Researcher: The ferric uptake regulation protein of bacteria presents greasy side chains mixed with charged groups and backbone that can form hydrogen bonds. How does a small helical binder satisfy them together?

The target sequence: MATPVAKTYDWKPALRTHGLRATPSTLATLQCLEHASQAMSHDDLTQQLGEQAPDRVTLYRILERLMQASIVQRYTDSARTQRFALTLRATVGLFECDNCHHVIPIERDPTLEAAIGLVKSHLTGHGMTEREITLSSHGICPNCNRTISK

The starting 64-residue minibinder: SEEDEREYEALLEEYRRLYRQVPPISPELRALRFRMYMVAQRLGVSPLQAAFDLQLEGDEIAAQ

Folding the sequences together gives this model.
């Protein structure tokens, strides 16, 4: 019987490919993100790492390098907190369930790509240089809708 | 539950088969991934973890 998922990924080859050193702090941070049930804020990572946590500046630097390598992505949650998760290449954003608090990927499709393109055109039409667009949403997920609906 | 575990296993086998036949961004794979997220959630596995594991599964297939 196949187990649903709960794999331990070896991050060292991926880090080497991007010219990053596999320091204990970097590996611990990736393992935290890999096993998290939710995307984690900076404070969540610090608390989860405990005594293994690097100082605040070092953790920000680790996350920045992982984002530059496209190993980690950042998004803003419903409380306007910045959160970090492993990069999912097939997604345009994340949805947070208000009831169960699971975070669900919003996958790329042509309609969503077109909508994001309209946002980009609006920004450039006003003279802005767009660097990043993130899509964050929240509501009630399908599983919770089935249990909440009467 | 055993039913959800069997459903997830069947969906994963279909995912592996379909991944070899269609582009990763195809509507068929998107629908299958979303269904797997919902089953994984019922099994106590976060949709984010399931999504990352499916990304790895696809990468392994592509490397063959």
């Amino acid at each position: 019987m196949a187990t649903p998922v709960a794999k331990t990924y070896d991050w060292k080859p991926a880090l080497r490919t991007h010219g990053l050193r596999a320091t204990p702090s970097t590996l611990a941070t990736l393992q935290c993100l890999e096993h998290a049930s939710q995307a984690m804020s900076h404070d969540d990572l610090t608390q989860q790492l405990g005594e293994q946590a690097p100082d605040r500046v070092t953790l920000y630097r680790i996350l920045e390098r992982l984002m530059q390598a496209s190993i980690v992505q950042r998004y803003t949650d419903s409380a306007r907190t910045q959160r970090f998760a492993l990069t999912l290449r097939a997604t345009v954003g994340l949805f947070e369930c208000d009831n169960c608090h699971h975070v669900i990927p919003i996958e790329r499709d042509p309609t969503l790509e077109a909508a994001i393109g309209l946002v980009k055109s609006h920004l450039t039409g006003h003279g802005m240089t767009e660097r990043e667009i993130t899509l964050s949403s929240h509501g009630i997920c399908p599983n919770c809708n089935r249990t909440i609906s009467k | 539950s055993e039913e959800d575990e069997r459903e997830y296993e069947a969906l994963l086998e279909e995912y592996r088969r379909l991944y070899r036949q269609v582009p990763p961004i195809s509507p068929e794979l998107r629908a299958l991934r979303f269904r797997m997220y919902m089953v994984a959630q019922r099994l106590g596995v976060s949709p984010l973890q399931a999504a990352f594991d499916l990304q790895l599964e696809g990468d392994e297939i592509a490397a063959q």

Modeller: All structures and outcomes here are computed, not measured. Each design is built on the running best and compared with it.

Researcher: The binder's Arg30, in helix 2, rests against target Glu107 and Asp109. Would glutamate in its place change predicted binding?

Modeller: Yes, it is far weaker, and no reliable pose emerges. An acid beside acids probably brings repulsion.

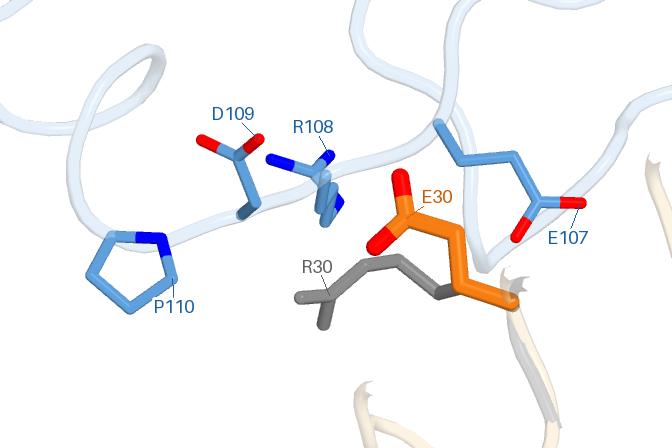
Glutamate in place of Arg30, overlaid on the earlier pose near Glu107 and Asp109, with the old side chain gray, the new orange and target residues blue. These views use one predicted model apiece and draw its polar contacts as dashes; only those that persist from model to model count as bonds in the text.

Researcher: Leu56, in helix 3, touches target Tyr9. Does valine in its place make a better binder?

Modeller: No, it is predicted to be about the same, so leucine stays. Valine still reaches Tyr9, suggesting a smaller hydrocarbon suffices.

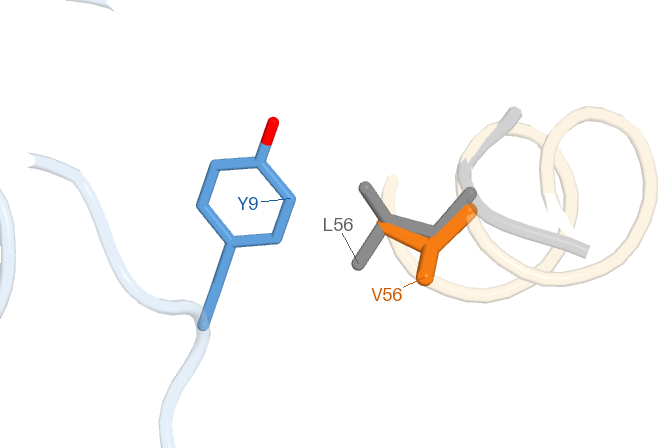
Valine in place of Leu56, beside target Tyr9.

Researcher: Gln41, in helix 2, lies against target His102 and Asn143, hydrogen-bonding to both. With serine instead, does the design bind less well?

Modeller: No, it is predicted to bind far better and becomes the running best. Serine keeps just the His102 bond. A short polar group may fit here with less crowding.

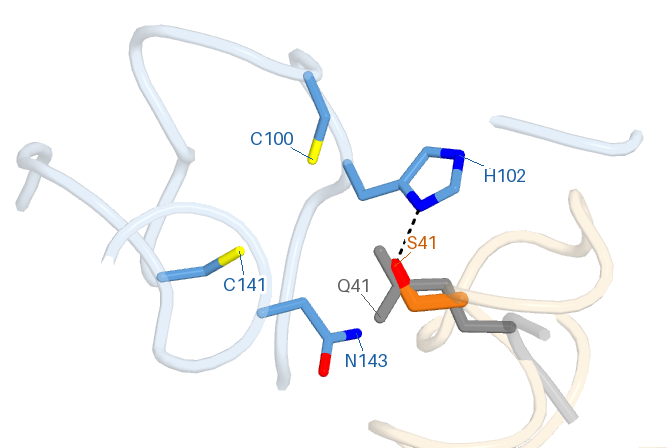
Serine in place of Gln41, near target His102 and Asn143.

Researcher: Met38, in helix 2, meets target Ile104 and Pro142, with a backbone hydrogen bond to Asn143. Would tyrosine there alter binding?

Modeller: Yes, predicted binding is far weaker, with no dependable pose. A rigid ring probably cannot fit where flexible methionine does.

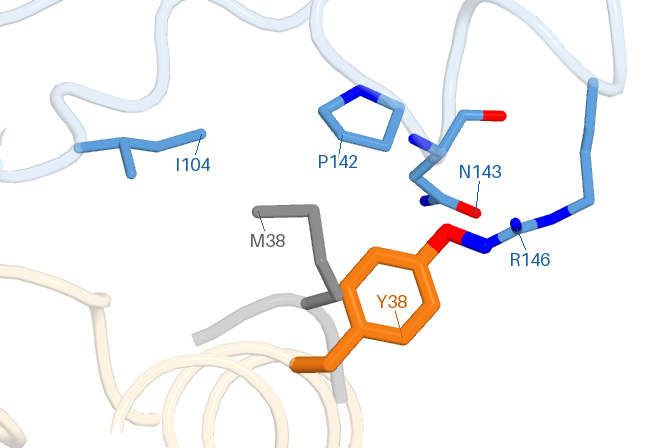
Tyrosine in place of Met38, near target Ile104, Pro142 and Asn143.

Researcher: Ile25, in a loop, has no lasting target contact. Does glutamate there improve the binder?

Modeller: Yes, the prediction improves, and we keep it. Glutamate makes no lasting contact either. Binder Phe34 gains target Ile104 and binder Ser46 loses a hydrogen bond to target Ser37, but these shifts offer no clear explanation.

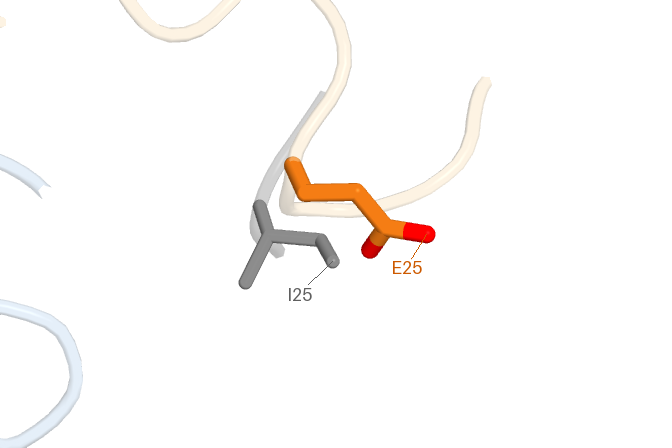
Glutamate in place of Ile25, with no target residue close enough to draw.

Researcher: Phe52, in helix 3, touches target Trp11 and Leu86. Does leucine in its place weaken binding?

Modeller: No, predicted binding is better, and leucine carries forward. It contacts target Leu86 and Leu88, while binder Ser46 gains a hydrogen bond to the target's Val103 backbone and binder Gln49 reaches target Ala36 and Ser37. The gain may come from those neighbors settling.

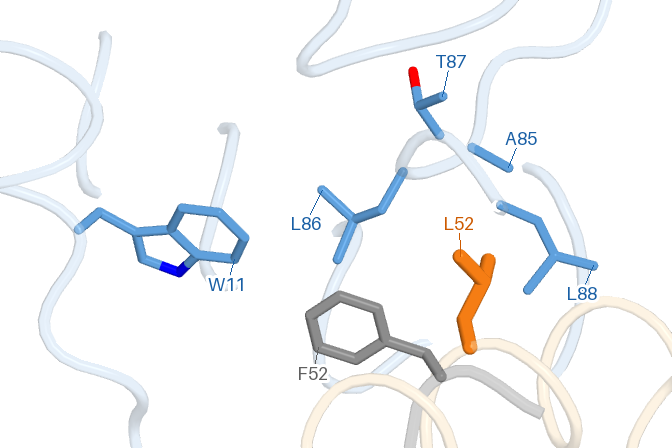
Leucine in place of Phe52, near target Trp11, Leu86 and Leu88.

Researcher: Ser41 hydrogen-bonds to target His102. Would lysine in its place bind any differently?

Modeller: Yes, far more weakly in the prediction. Lysine leans on target Cys100 and His102 without that bond, and binder Met38 and Arg42 lose contacts with target Asn143. Together with glutamine's result, this suggests little room for long side chains.

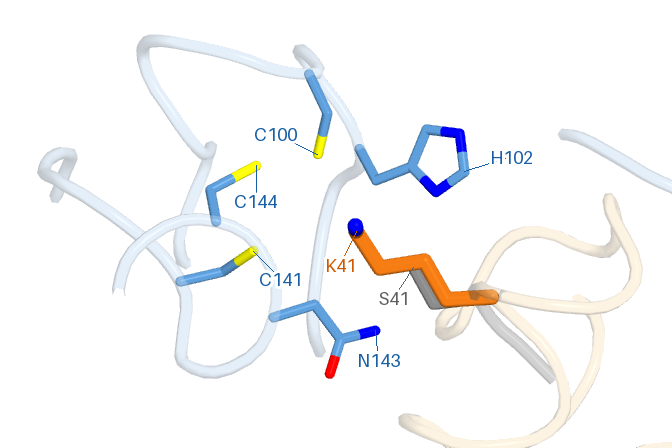
Lysine in place of Ser41, near target Cys100, His102 and Asn143.

Researcher: Glu5, in helix 1, has no steady target partner in the running best. Does isoleucine there make a better binder?

Modeller: No, the prediction is essentially unchanged, so glutamate stays. Isoleucine finds no steady partner either.

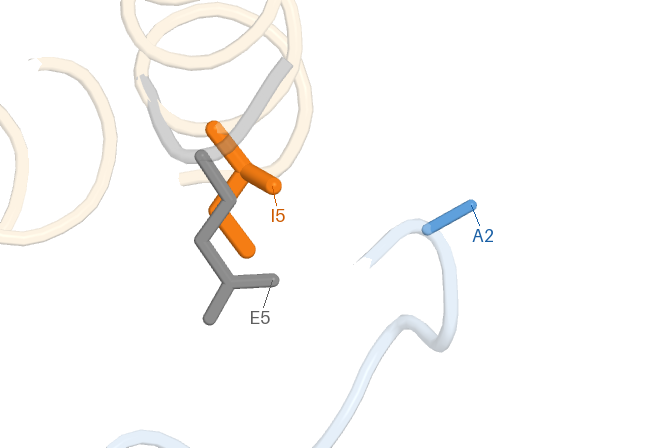
Isoleucine in place of Glu5, near target Ala2.

Researcher: Gly44, in a loop, grazes target Ser37 and His102. With asparagine instead, does the design bind less well?

Modeller: No, it is expected to bind about as well, and glycine stays. Asparagine only brushes the same residues, apparently adding little.

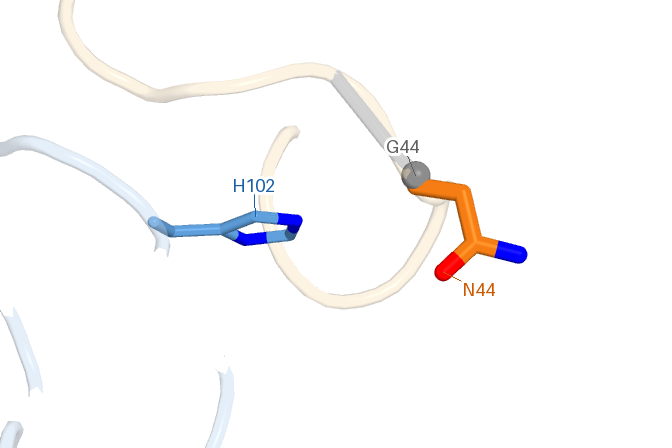
Asparagine in place of Gly44, near target His102.

Researcher: Take glutamine in place of Arg42, methionine in place of Gln49 and phenylalanine in place of Leu52. Arg42 hydrogen-bonds to target Asn143 near the like-charged Arg146. Gln49 bonds to the target's Glu34 backbone and touches Ala36 and Ser37, while Leu52 meets target Leu86 and Leu88. Would binding differ?

Modeller: No, it is predicted to be much the same, and none is kept. Gln42 still touches target Asn143, Met49 spans target Ala36 to Ala39, and Phe52 adds target Trp11. Extra packing and charge relief may offset the lost hydrogen bonds, but the effects cannot be separated.

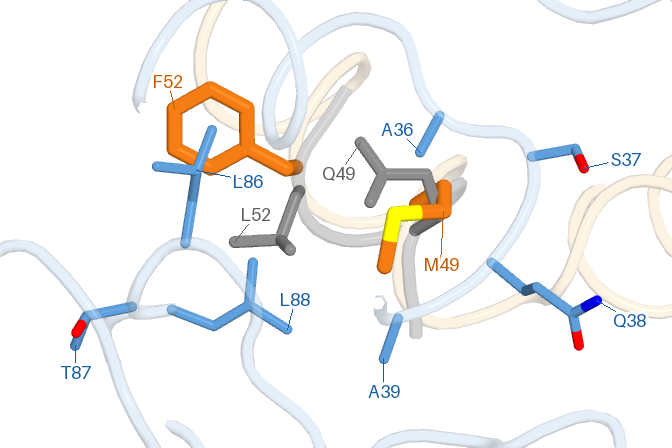
Methionine in place of Gln49 and phenylalanine in place of Leu52, near target Ala36 to Ala39 and Leu86 to Leu88.

Researcher: Consider tyrosine in place of Val45, arginine in place of Pro47 and phenylalanine in place of Leu48. Val45 grazes target Ala2, Ser37 and His102. Pro47 lies along target His102 to Ile104, and Leu48 touches target Val103, pairing backbones with it. Is this a better binder?

Modeller: No, a far worse one by prediction. The pose moves: Tyr45 meets target Ala2 to Pro4, Arg47 target Pro105, and Phe48 target Ala85 and Leu88. The backbone pairing disappears and helix 2 loses contacts. Added bulk may displace the binder, though no single substitution can be blamed.

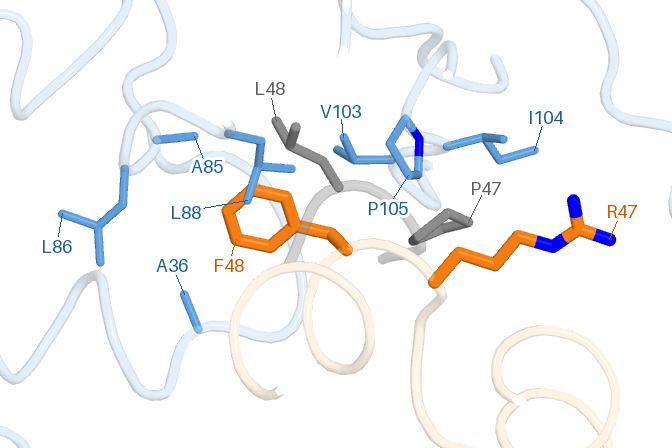
Arginine in place of Pro47 and phenylalanine in place of Leu48, near target Ala85, Leu88 and Val103 to Pro105.

Researcher: Leu56 now touches target Tyr9 and Glu34. Does asparagine in its place weaken binding?

Modeller: Yes, predicted binding is far weaker. Asparagine holds no steady contact, and binder Ser46 loses its bond to target Val103. Since valine was tolerated, nonpolar character probably matters more than length.

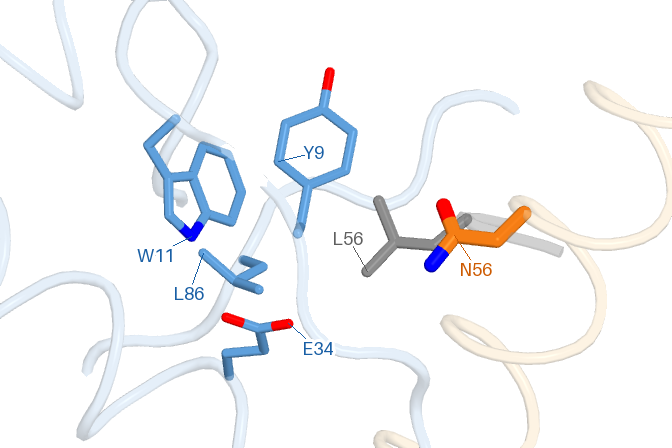
Asparagine in place of Leu56, near target Tyr9 and Glu34.

Researcher: Would threonine in place of Val45, that loop residue skimming target Ala2, Ser37 and His102, change binding?

Modeller: Yes, it is modelled as weaker. Threonine only skims His102, and binder Ser46 and Pro47 lose their hold on target Val103. Despite its similar shape, the polar side chain may unsettle the loop.

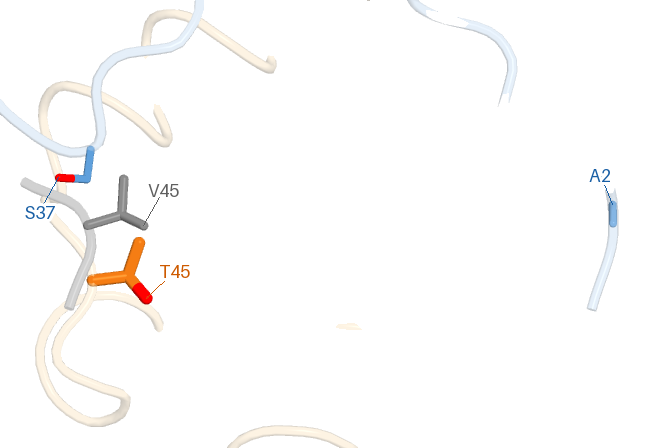
Threonine in place of Val45, near target Ala2 and Ser37.

Researcher: Phe34, in helix 2, sits against target Pro142. Does valine there make a better binder?

Modeller: No, a worse one is predicted. Valine merely brushes target Glu107, and binder Arg42 and Ser46 lose hydrogen bonds. It seems too short to cover the proline.

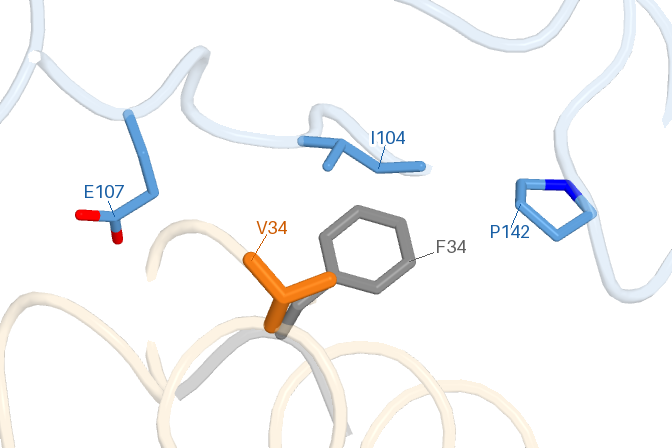
Valine in place of Phe34, near target Ile104, Glu107 and Pro142.

Researcher: Take phenylalanine in place of both Tyr37 and Leu52, with arginine in place of Asp53. Tyr37 touches target Pro105 and hydrogen-bonds to Glu107, Leu52 meets target Leu86 and Leu88, and Asp53 grazes target Glu34. Does this design bind less well?

Modeller: No, it is predicted to bind better, and all three carry forward. Phe37 keeps target Pro105 without the hydrogen bond, Phe52 adds target Trp11, and Arg53 bonds to the target's backbone at His35 and Ala36. Removing an acid near Glu34 could help, but no substitution earns individual credit.

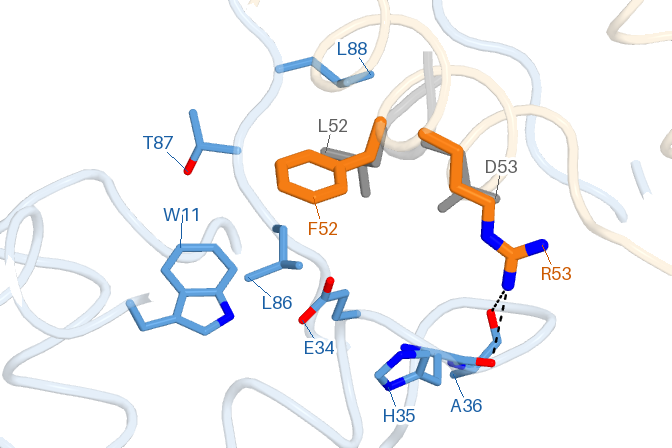
Phenylalanine in place of Leu52 and arginine in place of Asp53, near target Trp11, Glu34 to Ala36, Leu86 and Leu88.

Researcher: Consider valine in place of both Leu12 and Arg33, with glutamate in place of Leu48. Leu12 has no steady target contact, Arg33 forms a salt bridge with target Glu107, and Leu48 nestles among target Tyr75, Ala85, Leu88 and Val103. Would binding differ?

Modeller: Yes, it is predicted to be far weaker, with no trustworthy pose. Losing the salt bridge or burying a charge could each be responsible, and an effect of Val12 cannot be excluded.

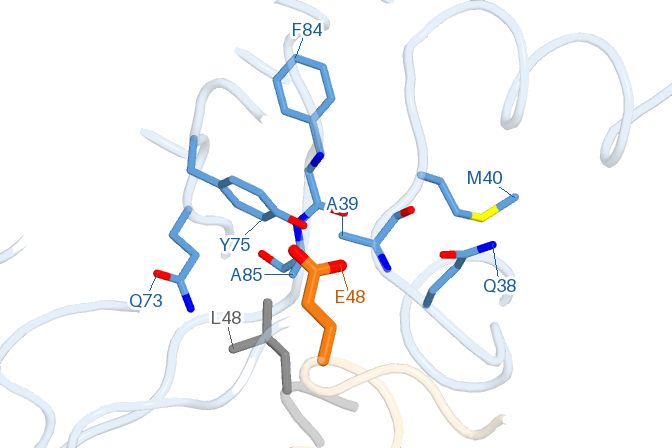
Glutamate in place of Leu48, overlaid on the earlier pose near target Tyr75 and Ala85.

Researcher: Which design is best overall?

Modeller: It carries Glu25, Phe37, Ser41 and Arg53, with the original Phe52 restored. Its modelled interface is confident, and it is predicted to bind far better than the start.

Its sequence: SEEDEREYEALLEEYRRLYRQVPPESPELRALRFRMFMVASRLGVSPLQAAFRLQLEGDEIAAQ

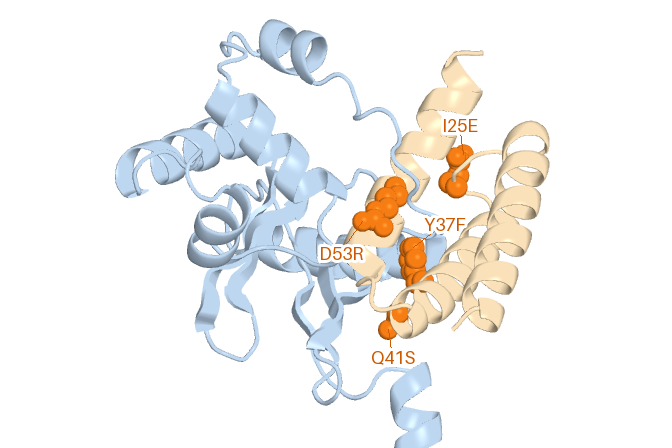
The final complex, with the target pale blue, the binder pale orange and side chains that differ from the start as orange spheres.

Researcher: What does this target want from a binder?

Modeller: Along helix 2, the predictions favor arginines at 30 and 33 facing target Glu107 and Asp109, aromatic rings at 34 and 37 against target Pro142 and Pro105, flexible methionine at 38, and small, polar serine at 41 beside target His102.

Further along, they favor retaining Val45 to Leu48, which holds the binder against the target's Val103 strand. Position 52 takes leucine or phenylalanine against target Leu86, and 56 needs a nonpolar group against target Tyr9. Arg53, Glu25 and the leucine at 48 come with caveats: the first and last were varied only alongside other substitutions, and the benefit of Glu25 is unexplained.

The predictions argue against an acid at 30, a small side chain at 34, tyrosine at 38, long side chains at 41, polar replacements at 45 or 56, and added bulk across 45, 47 and 48 together.